Student: What is the starting design, and how does it sit on its target?

Tutor: It is a 90-residue helical minibinder against the sulfur carrier subunit of molybdopterin synthase from Pyrodictiaceae. Every structure and outcome here is computed rather than measured.

Student: Here is the target sequence: MAGVRVRLVSLLREAVGGQQELELELGGDGATLGEVLEKLFARHPRLRSLVEELERRGMQVVYLVNGRSASRDTRVGPGDEVVLLPPASGG

And the starting binder: MSSYDEEALRKIEKAMRILKKLNVKNPEKKKELEKALKRIKRSSKRNSGVANLFLVLIENIREADKKKDEDDIDDLLDIALKSFEKRLNQ

The two are predicted to dock like this:
């Protein structure tokens, strides 16, 4: 079963060694975005540290699932695409 | 209640103004994205969440343009256009 594709840009991409896209396997046919993020951060601790530092400063990373804004409760399945966008000039 | 519609409109208009000022190497993708924002502005898909998403995307493109990071600019344009297409096809 295909996993979840994760796209990273800008400083987030640097935290994973310049990889623009990663693939994560799900442990079944579905997960929450929060579970996907924990798997991602477990494999990429520098990315975890960066996201946590940004959020500590009130600079929220934006998550997309299949092109739509998502929260950690959003369901994610095989073949889905998750995008992490670094914070910009606030909104 | 009207504050959500006003906020969405304001964010879409801000995103459009930012995009218009950008001199990106791929003017065709820029034109497509400008058309997409105009459609969102006039459609029932104009809500705060959609507007915020596209404003964040456009602001990220602006930041990449400031850094002259052409790979990021192109990637972000693709992400934005894909996000628009996914919303239209749903």
């Amino acid at each position: 079963m295909a996993g979840v594709r994760v796209r990273l840009v800008s400083l987030l991409r640097e935290a994973v060694g310049g990889q623009q896209e990663l693939e994560l396997e799900l442990g079944g046919d579905g997960a929450t975005l929060g579970e996907v993020l924990e798997k991602l951060f477990a494999r990429h601790p520098r990315l975890r540290s960066l996201v946590e530092e940004l959020e500590r400063r009130g600079m929220q990373v934006v998550y997309l699932v299949n092109g739509r804004s998502a929260s950690r409760d959003t369901r994610v399945g095989p073949g889905d695409e998750v995008v992490l966008l670094p914070p910009a000039s606030g909104g | 209640m009207s504050s959500y519609d006003e906020e969405a409109l304001r964010k879409i208009e801000k995103a459009m103004r930012i995009l218009k000022k950008l001199n990106v190497k791929n003017p065709e993708k820029k034109k497509e994205l400008e058309k997409a924002l105009k459609r969102i502005k006039r459609s029932s898909k104009r809500n705060s969440g959609v507007a915020n998403l596209f404003l964040v995307l456009i602001e990220n493109i602006r930041e990449a343009d400031k850094k002259k990071d052409e790979d990021d600019i192109d990637d972000l344009l693709d992400i934005a256009l894909k996000s628009f297409e996914k919303r239209l096809n749903q």

Which parts meet?

Tutor: Mainly binder helices 3 and 4. Binder Leu53, Leu57, Leu76 and Ile79 cover target Leu64, Leu85, Val9 and Val83, respectively, and binder Asn60 hydrogen-bonds to the backbone of target Pro86. Binder Asp69 and Asp72 form salt bridges with target Arg13, as binder Asp75 does with target Arg7. The binder's tail lies by target Arg68. Each mutation is made in the binder and compared with the parent, the best design so far.

Student: What does Asp72Met do in helix 4?

Tutor: It scores level with the parent and is not kept. Aspartate pairs with target Arg13 and hydrogen-bonds to the Ser10 backbone. Methionine does neither but rests against target Val9 and Arg13, which may compensate.

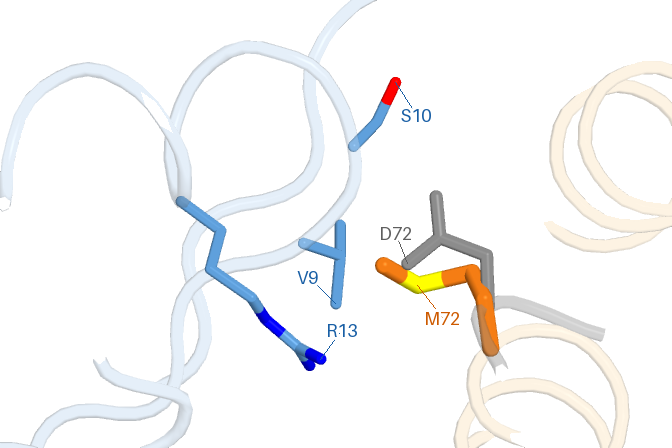
Asp72Met beside target Val9, Ser10 and Arg13, with the old side chain gray, the new one orange and target residues blue. Here and below, any dashes link polar atoms that lie close in one sampled model; the text goes by what most predictions agree on, which may be fewer bonds.

Student: And Lys82Thr, farther along that helix?

Tutor: No real change. Lysine bridges to target Glu81 but also sits near the positive Arg7, while threonine only grazes target Gly67. Losing an attraction and a repulsion together may cancel out.

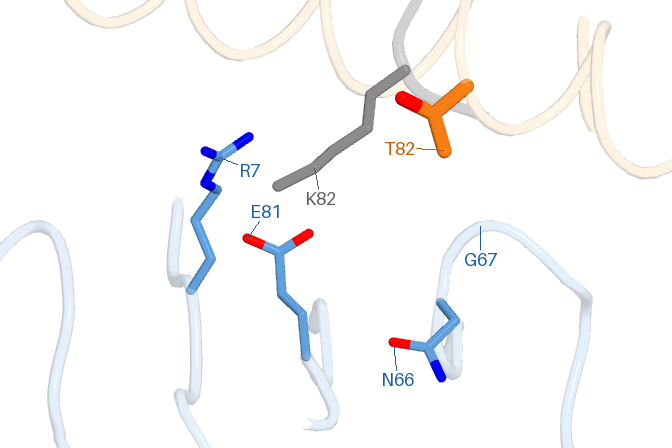
Lys82Thr with target Arg7, Asn66, Gly67 and Glu81.

Student: What about Lys82Ile?

Tutor: Another tie, so lysine stays. Isoleucine also gives up the bridge to target Glu81 and just brushes Gly67, finding little for its hydrophobic side chain to cover.

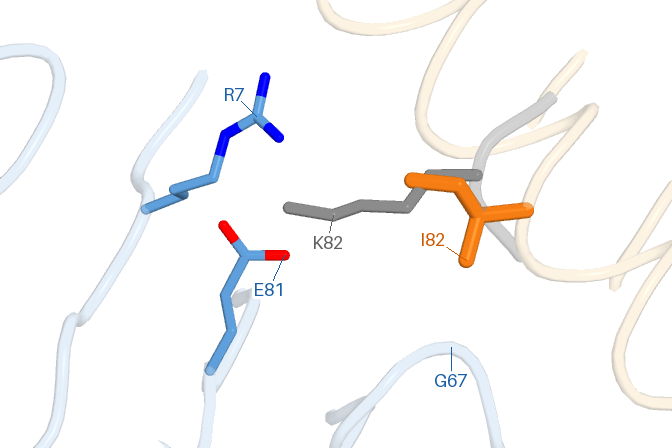
Lys82Ile with target Arg7, Gly67 and Glu81.

Student: How does Asp75Glu fare in helix 4?

Tutor: It scores about the same and is set aside. Glutamate keeps the salt bridge to target Arg7 and the hydrogen bond to Gln20, but approaches the target's negative Glu21 and Glu81. Binder Asp72 also loses its bond to the target Ser10 backbone.

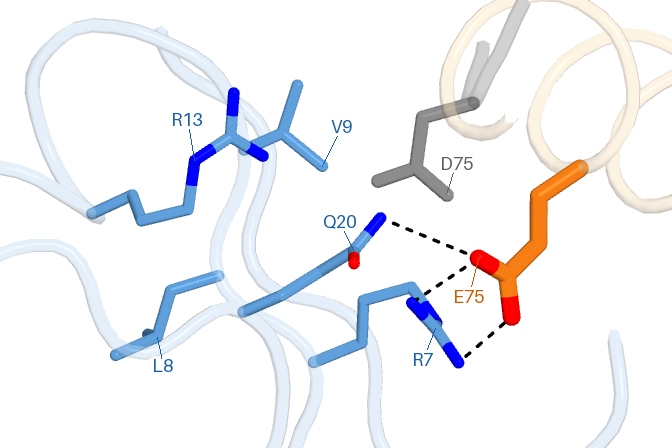
Asp75Glu with target Arg7, Arg13, Gln20 and neighbors.

Student: And Asp69Glu, in the loop before that helix?

Tutor: The score holds steady, and aspartate stays. Glutamate loses the bridge to target Arg13 and only skims Ser10. That bridge may be dispensable, perhaps because binder Asp72 pairs with the same arginine.

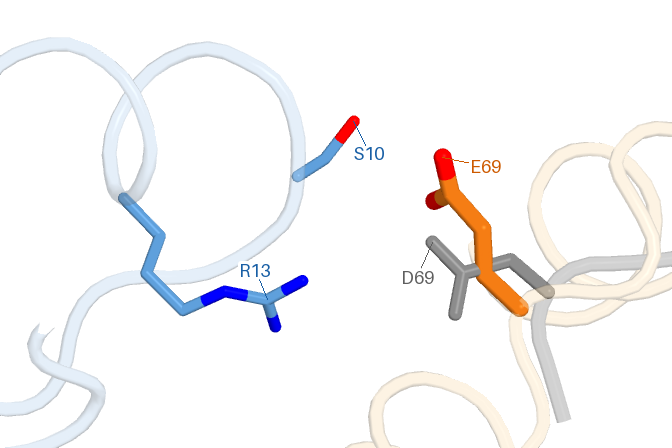
Asp69Glu with target Ser10 and Arg13.

Student: What happens with Glu59Ile in helix 3?

Tutor: It matches the parent without replacing it. Glutamate lightly touches target Ala88, Ser89 and Gly90, and isoleucine grazes only Ala88, so little seems to be at stake.

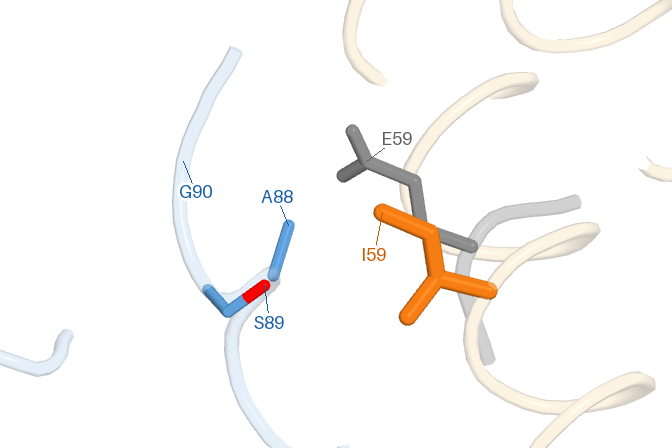
Glu59Ile with target Ala88, Ser89 and Gly90.

Student: And Lys67Thr, late in the same helix?

Tutor: Even again. Lysine has only a glancing contact with target Ser10, and threonine has no lasting contact. The starting design remains the parent.

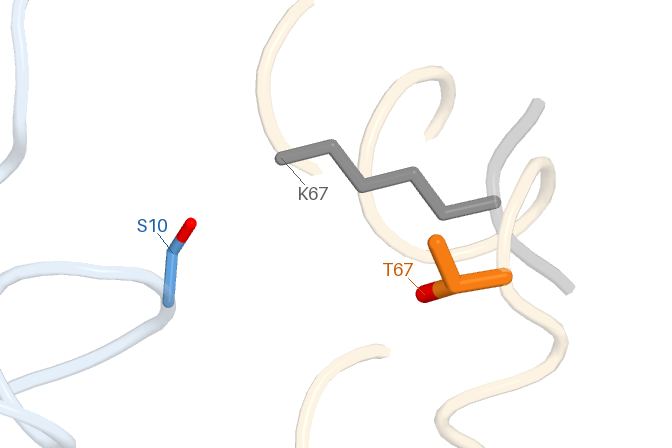
Lys67Thr with target Ser10.

Student: What about Gln90Asp, the binder's last residue?

Tutor: That design scores above the parent and takes its place. Glutamine simply lies against target Arg68, whereas aspartate forms a salt bridge with it, the likely source of the gain. Elsewhere, binder Val56, Asp72 and Lys86 gain contact with target Leu85, Arg13 and Arg68, respectively.

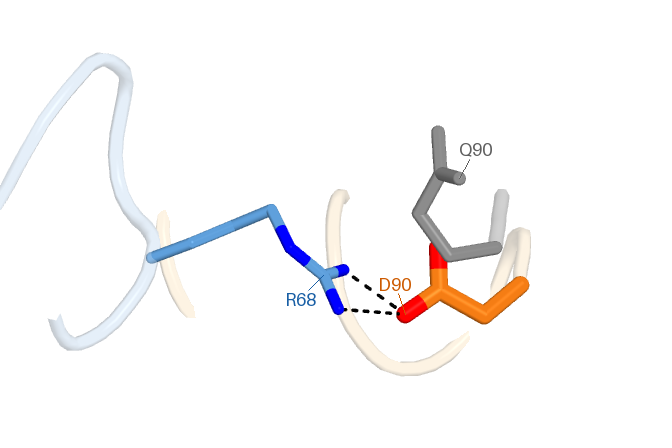
Gln90Asp with target Arg68, the old binder overlaid on the new pose.

Student: With Asp90 in place, what does Glu63Gln do in helix 3?

Tutor: It scores on a par with the parent and is dropped. Both side chains hydrogen-bond to target Ser89, a job that needs no charge.

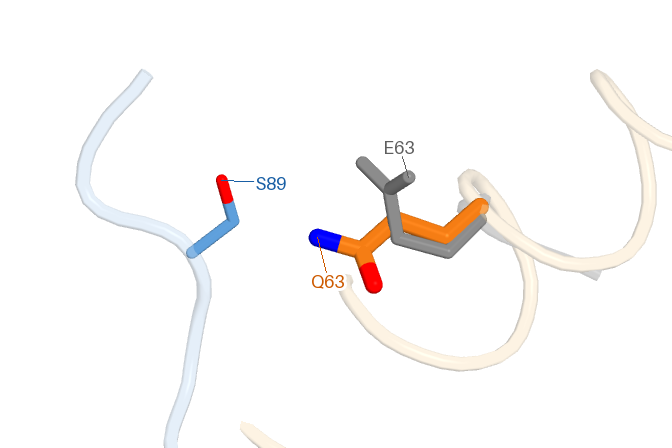
Glu63Gln with target Ser89.

Student: And Leu53Trp, earlier in that helix?

Tutor: It scores far below the parent. Leucine nestles against Leu64 on a target strand, but with tryptophan the prediction cannot place the binder reliably. The large ring may not fit, though there are no dependable contacts to confirm that.

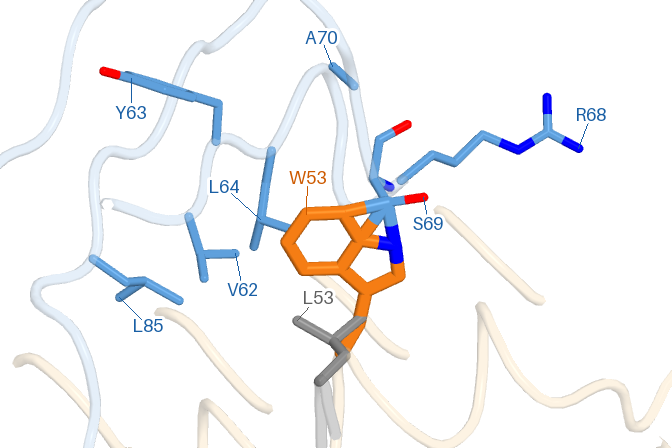
Leu53Trp with target Val62, Leu64, Leu85 and neighbors.

Student: How about Lys86Ala in helix 4?

Tutor: This one scores above the parent and is carried forward. Lysine lies along target Asn66, Gly67 and Arg68. Alanine keeps the contact with Arg68, including a hydrogen bond from the binder's backbone, and binder Ser83 settles against target Gly67. A small, neutral side chain may let the helix sit more comfortably, with no positive charge beside the arginine.

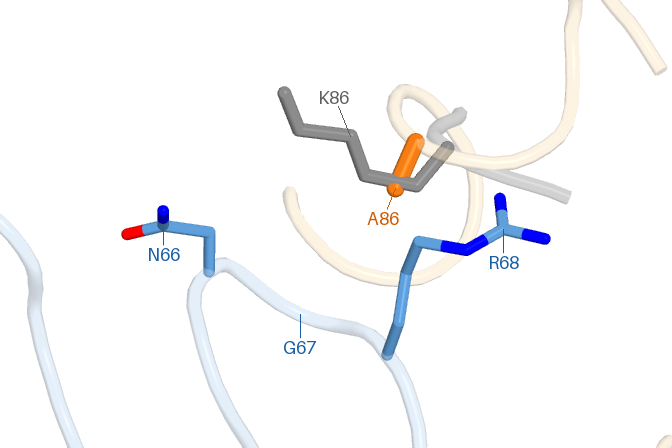
Lys86Ala with target Asn66, Gly67 and Arg68.

Student: What does Asp75Glu do in this parent?

Tutor: Here it scores below the parent. Glutamate still bridges to target Arg7 but loses the hydrogen bond to Gln20. Binder Asp69 also loses its bridge to target Arg13, and binder Ile79 its contact with Arg7. The extra length seems to unsettle neighbors in both backgrounds, at a cost only in this one.

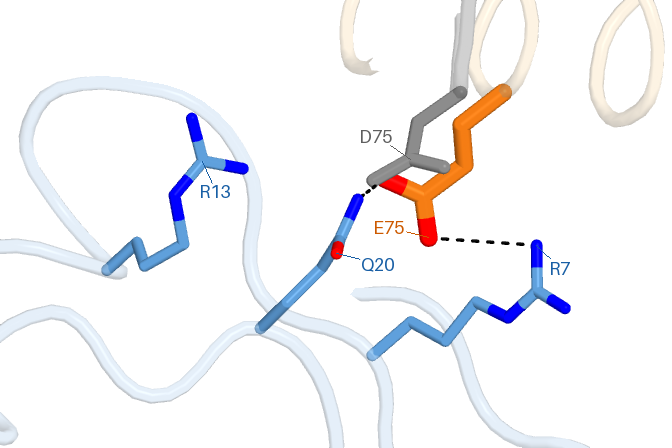
Asp75Glu with target Arg7, Arg13 and Gln20.

Student: And Leu53Ala?

Tutor: It also scores below the parent. Alanine hardly reaches target Leu64 and Ser69, and a new contact between binder Val56 and target Val62 does not make up the loss. Together with the tryptophan result, this suggests the site suits a medium-sized hydrophobic residue.

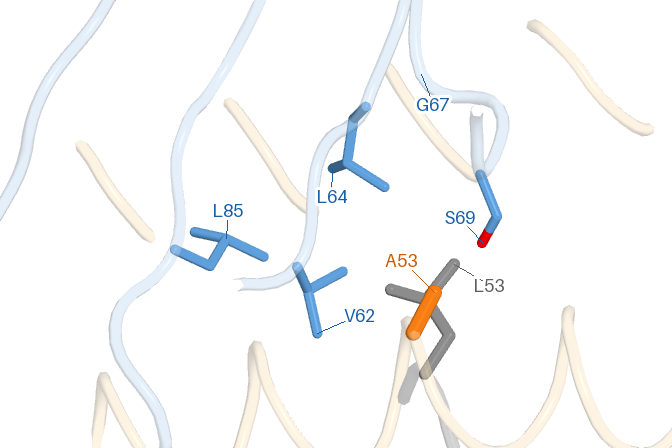
Leu53Ala with target Leu64, Ser69 and neighbors.

Student: What comes of Asp72Tyr?

Tutor: The design scores far below the parent. Tyrosine keeps the contact with target Val9 and the bond to the Ser10 backbone, and leans on Arg13 without a salt bridge. Methionine loses that bridge at no cost, so the contacts do not explain the drop. The rigid ring's bulk is one possibility.

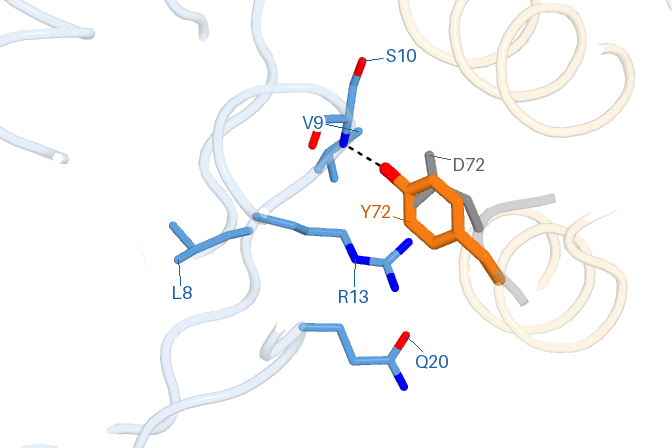
Asp72Tyr with target Val9, Ser10, Arg13 and neighbors.

Student: And Glu63Lys, which reverses a charge?

Tutor: It scores much like the parent and is not adopted. In this parent, glutamate only brushes target Ser89, while lysine hydrogen-bonds to the backbone of target Pro87. The position seems indifferent to charge.

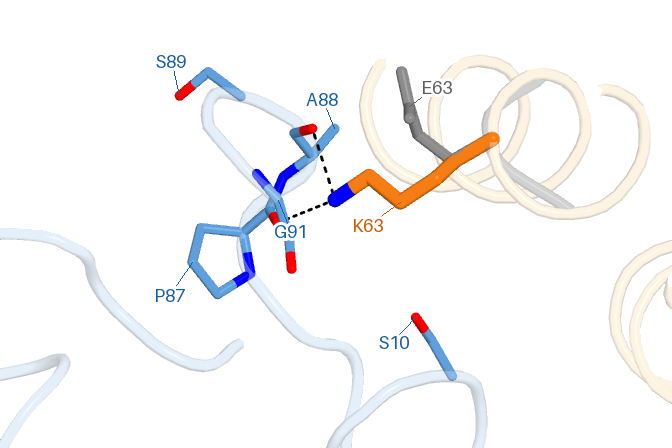
Glu63Lys with target Pro87, Ser89 and neighbors.

Student: What about Arg87Trp, near the end of helix 4?

Tutor: It scores above the parent and succeeds it. Arginine hydrogen-bonds to the backbone of target Gly67, yet tryptophan makes no persistent target contact. Binder Val56 does gain contact with target Val62. Removing a positive charge near target Arg68 may help, but the contacts leave the cause unclear.

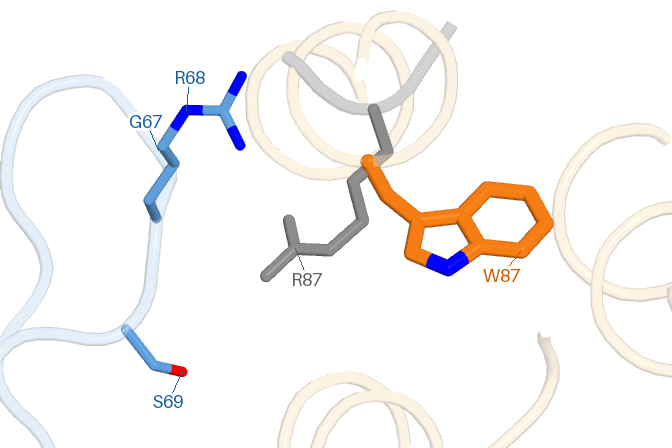
Arg87Trp with target Gly67, Arg68 and Ser69.

Student: And next door, Ala86Asp?

Tutor: That scores far below the parent. Aspartate gains a salt bridge to target Arg68, but the binder's backbone hydrogen bond to that residue disappears. Since alanine does better than both lysine and aspartate, this spot probably suits something small and uncharged.

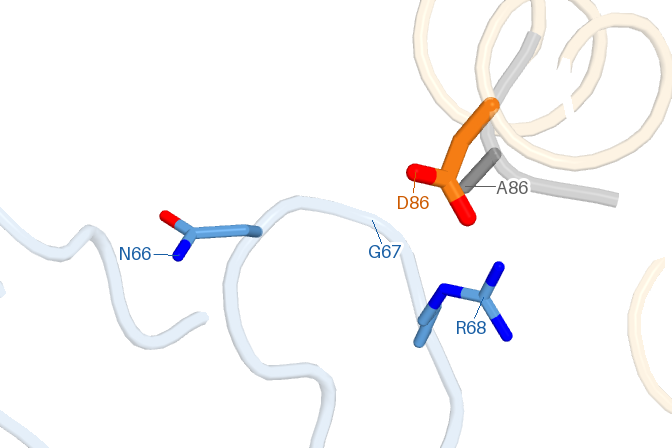
Ala86Asp with target Asn66, Gly67 and Arg68.

Student: What does Ala8Gly do in helix 1?

Tutor: It leaves the score essentially unchanged, and alanine stays. Neither residue has a steady hold on the target.

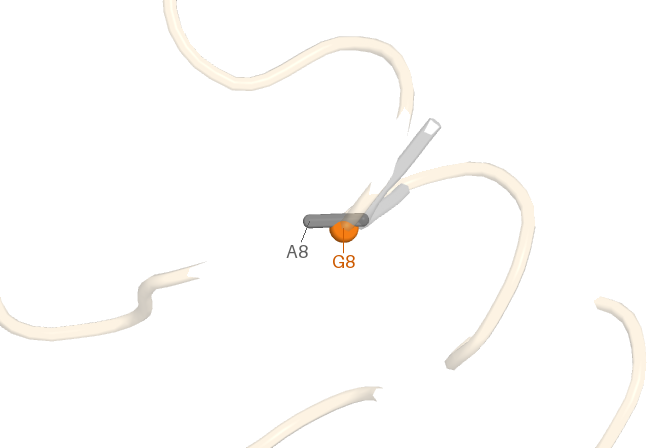
Ala8Gly, with no target residue close enough to draw.

Student: And Asp72Gln?

Tutor: It ties with the parent and is not kept. Glutamine gives up the bridge to target Arg13 but still lies against it and Val9, and keeps the bond to the Ser10 backbone. Tyrosine makes those same contacts, which suggests that shape matters more than charge here.

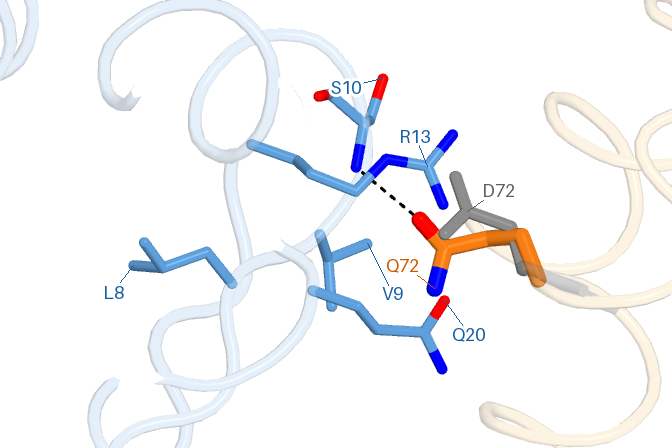
Asp72Gln with target Val9, Ser10, Arg13 and neighbors.

Student: Which design is best overall?

Tutor: The one carrying Gln90Asp, Lys86Ala and Arg87Trp. It scores far above the start, and its interface is predicted with confidence.

Its sequence is: MSSYDEEALRKIEKAMRILKKLNVKNPEKKKELEKALKRIKRSSKRNSGVANLFLVLIENIREADKKKDEDDIDDLLDIALKSFEAWLND

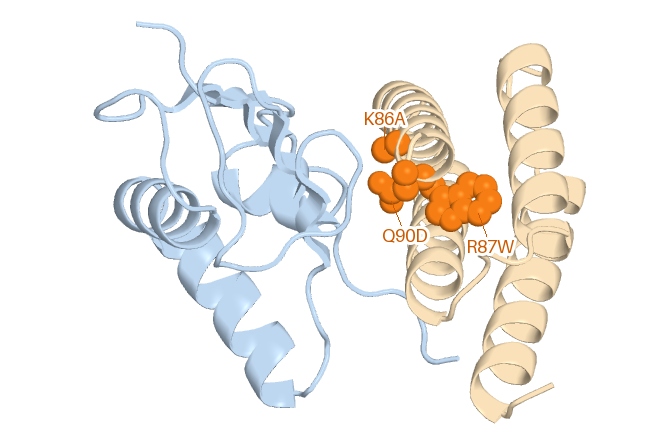
The final complex, with the target pale blue, the binder pale orange and side chains that differ from the start as orange spheres.

Student: So what does this target want from a binder?

Tutor: The predictions favor a hydrophobic center, with binder Leu53, Val56, Leu57, Leu76 and Ile79 covering target Leu64, Val62, Leu85, Val9 and Val83. Of these binder positions only 53 is varied, and leucine beats both alanine and tryptophan. Binder Asn60 and Ser83, also untested, bond to the target backbone.

Around that center, they favor aspartate at binder position 75, facing target Arg7 and Gln20, and at 90, facing target Arg68. Binder position 72, by target Arg13, accepts aspartate, methionine or glutamine. Near target Arg68, they prefer alanine at binder position 86, with its backbone bond intact, and tryptophan over arginine at 87, for uncertain reasons. Binder positions 59, 63, 67, 69 and 82 tolerate the mutations tried.

They argue against large aromatic rings at binder positions 53 and 72, a longer acid at 75, and either charge at 86, even when it adds a salt bridge.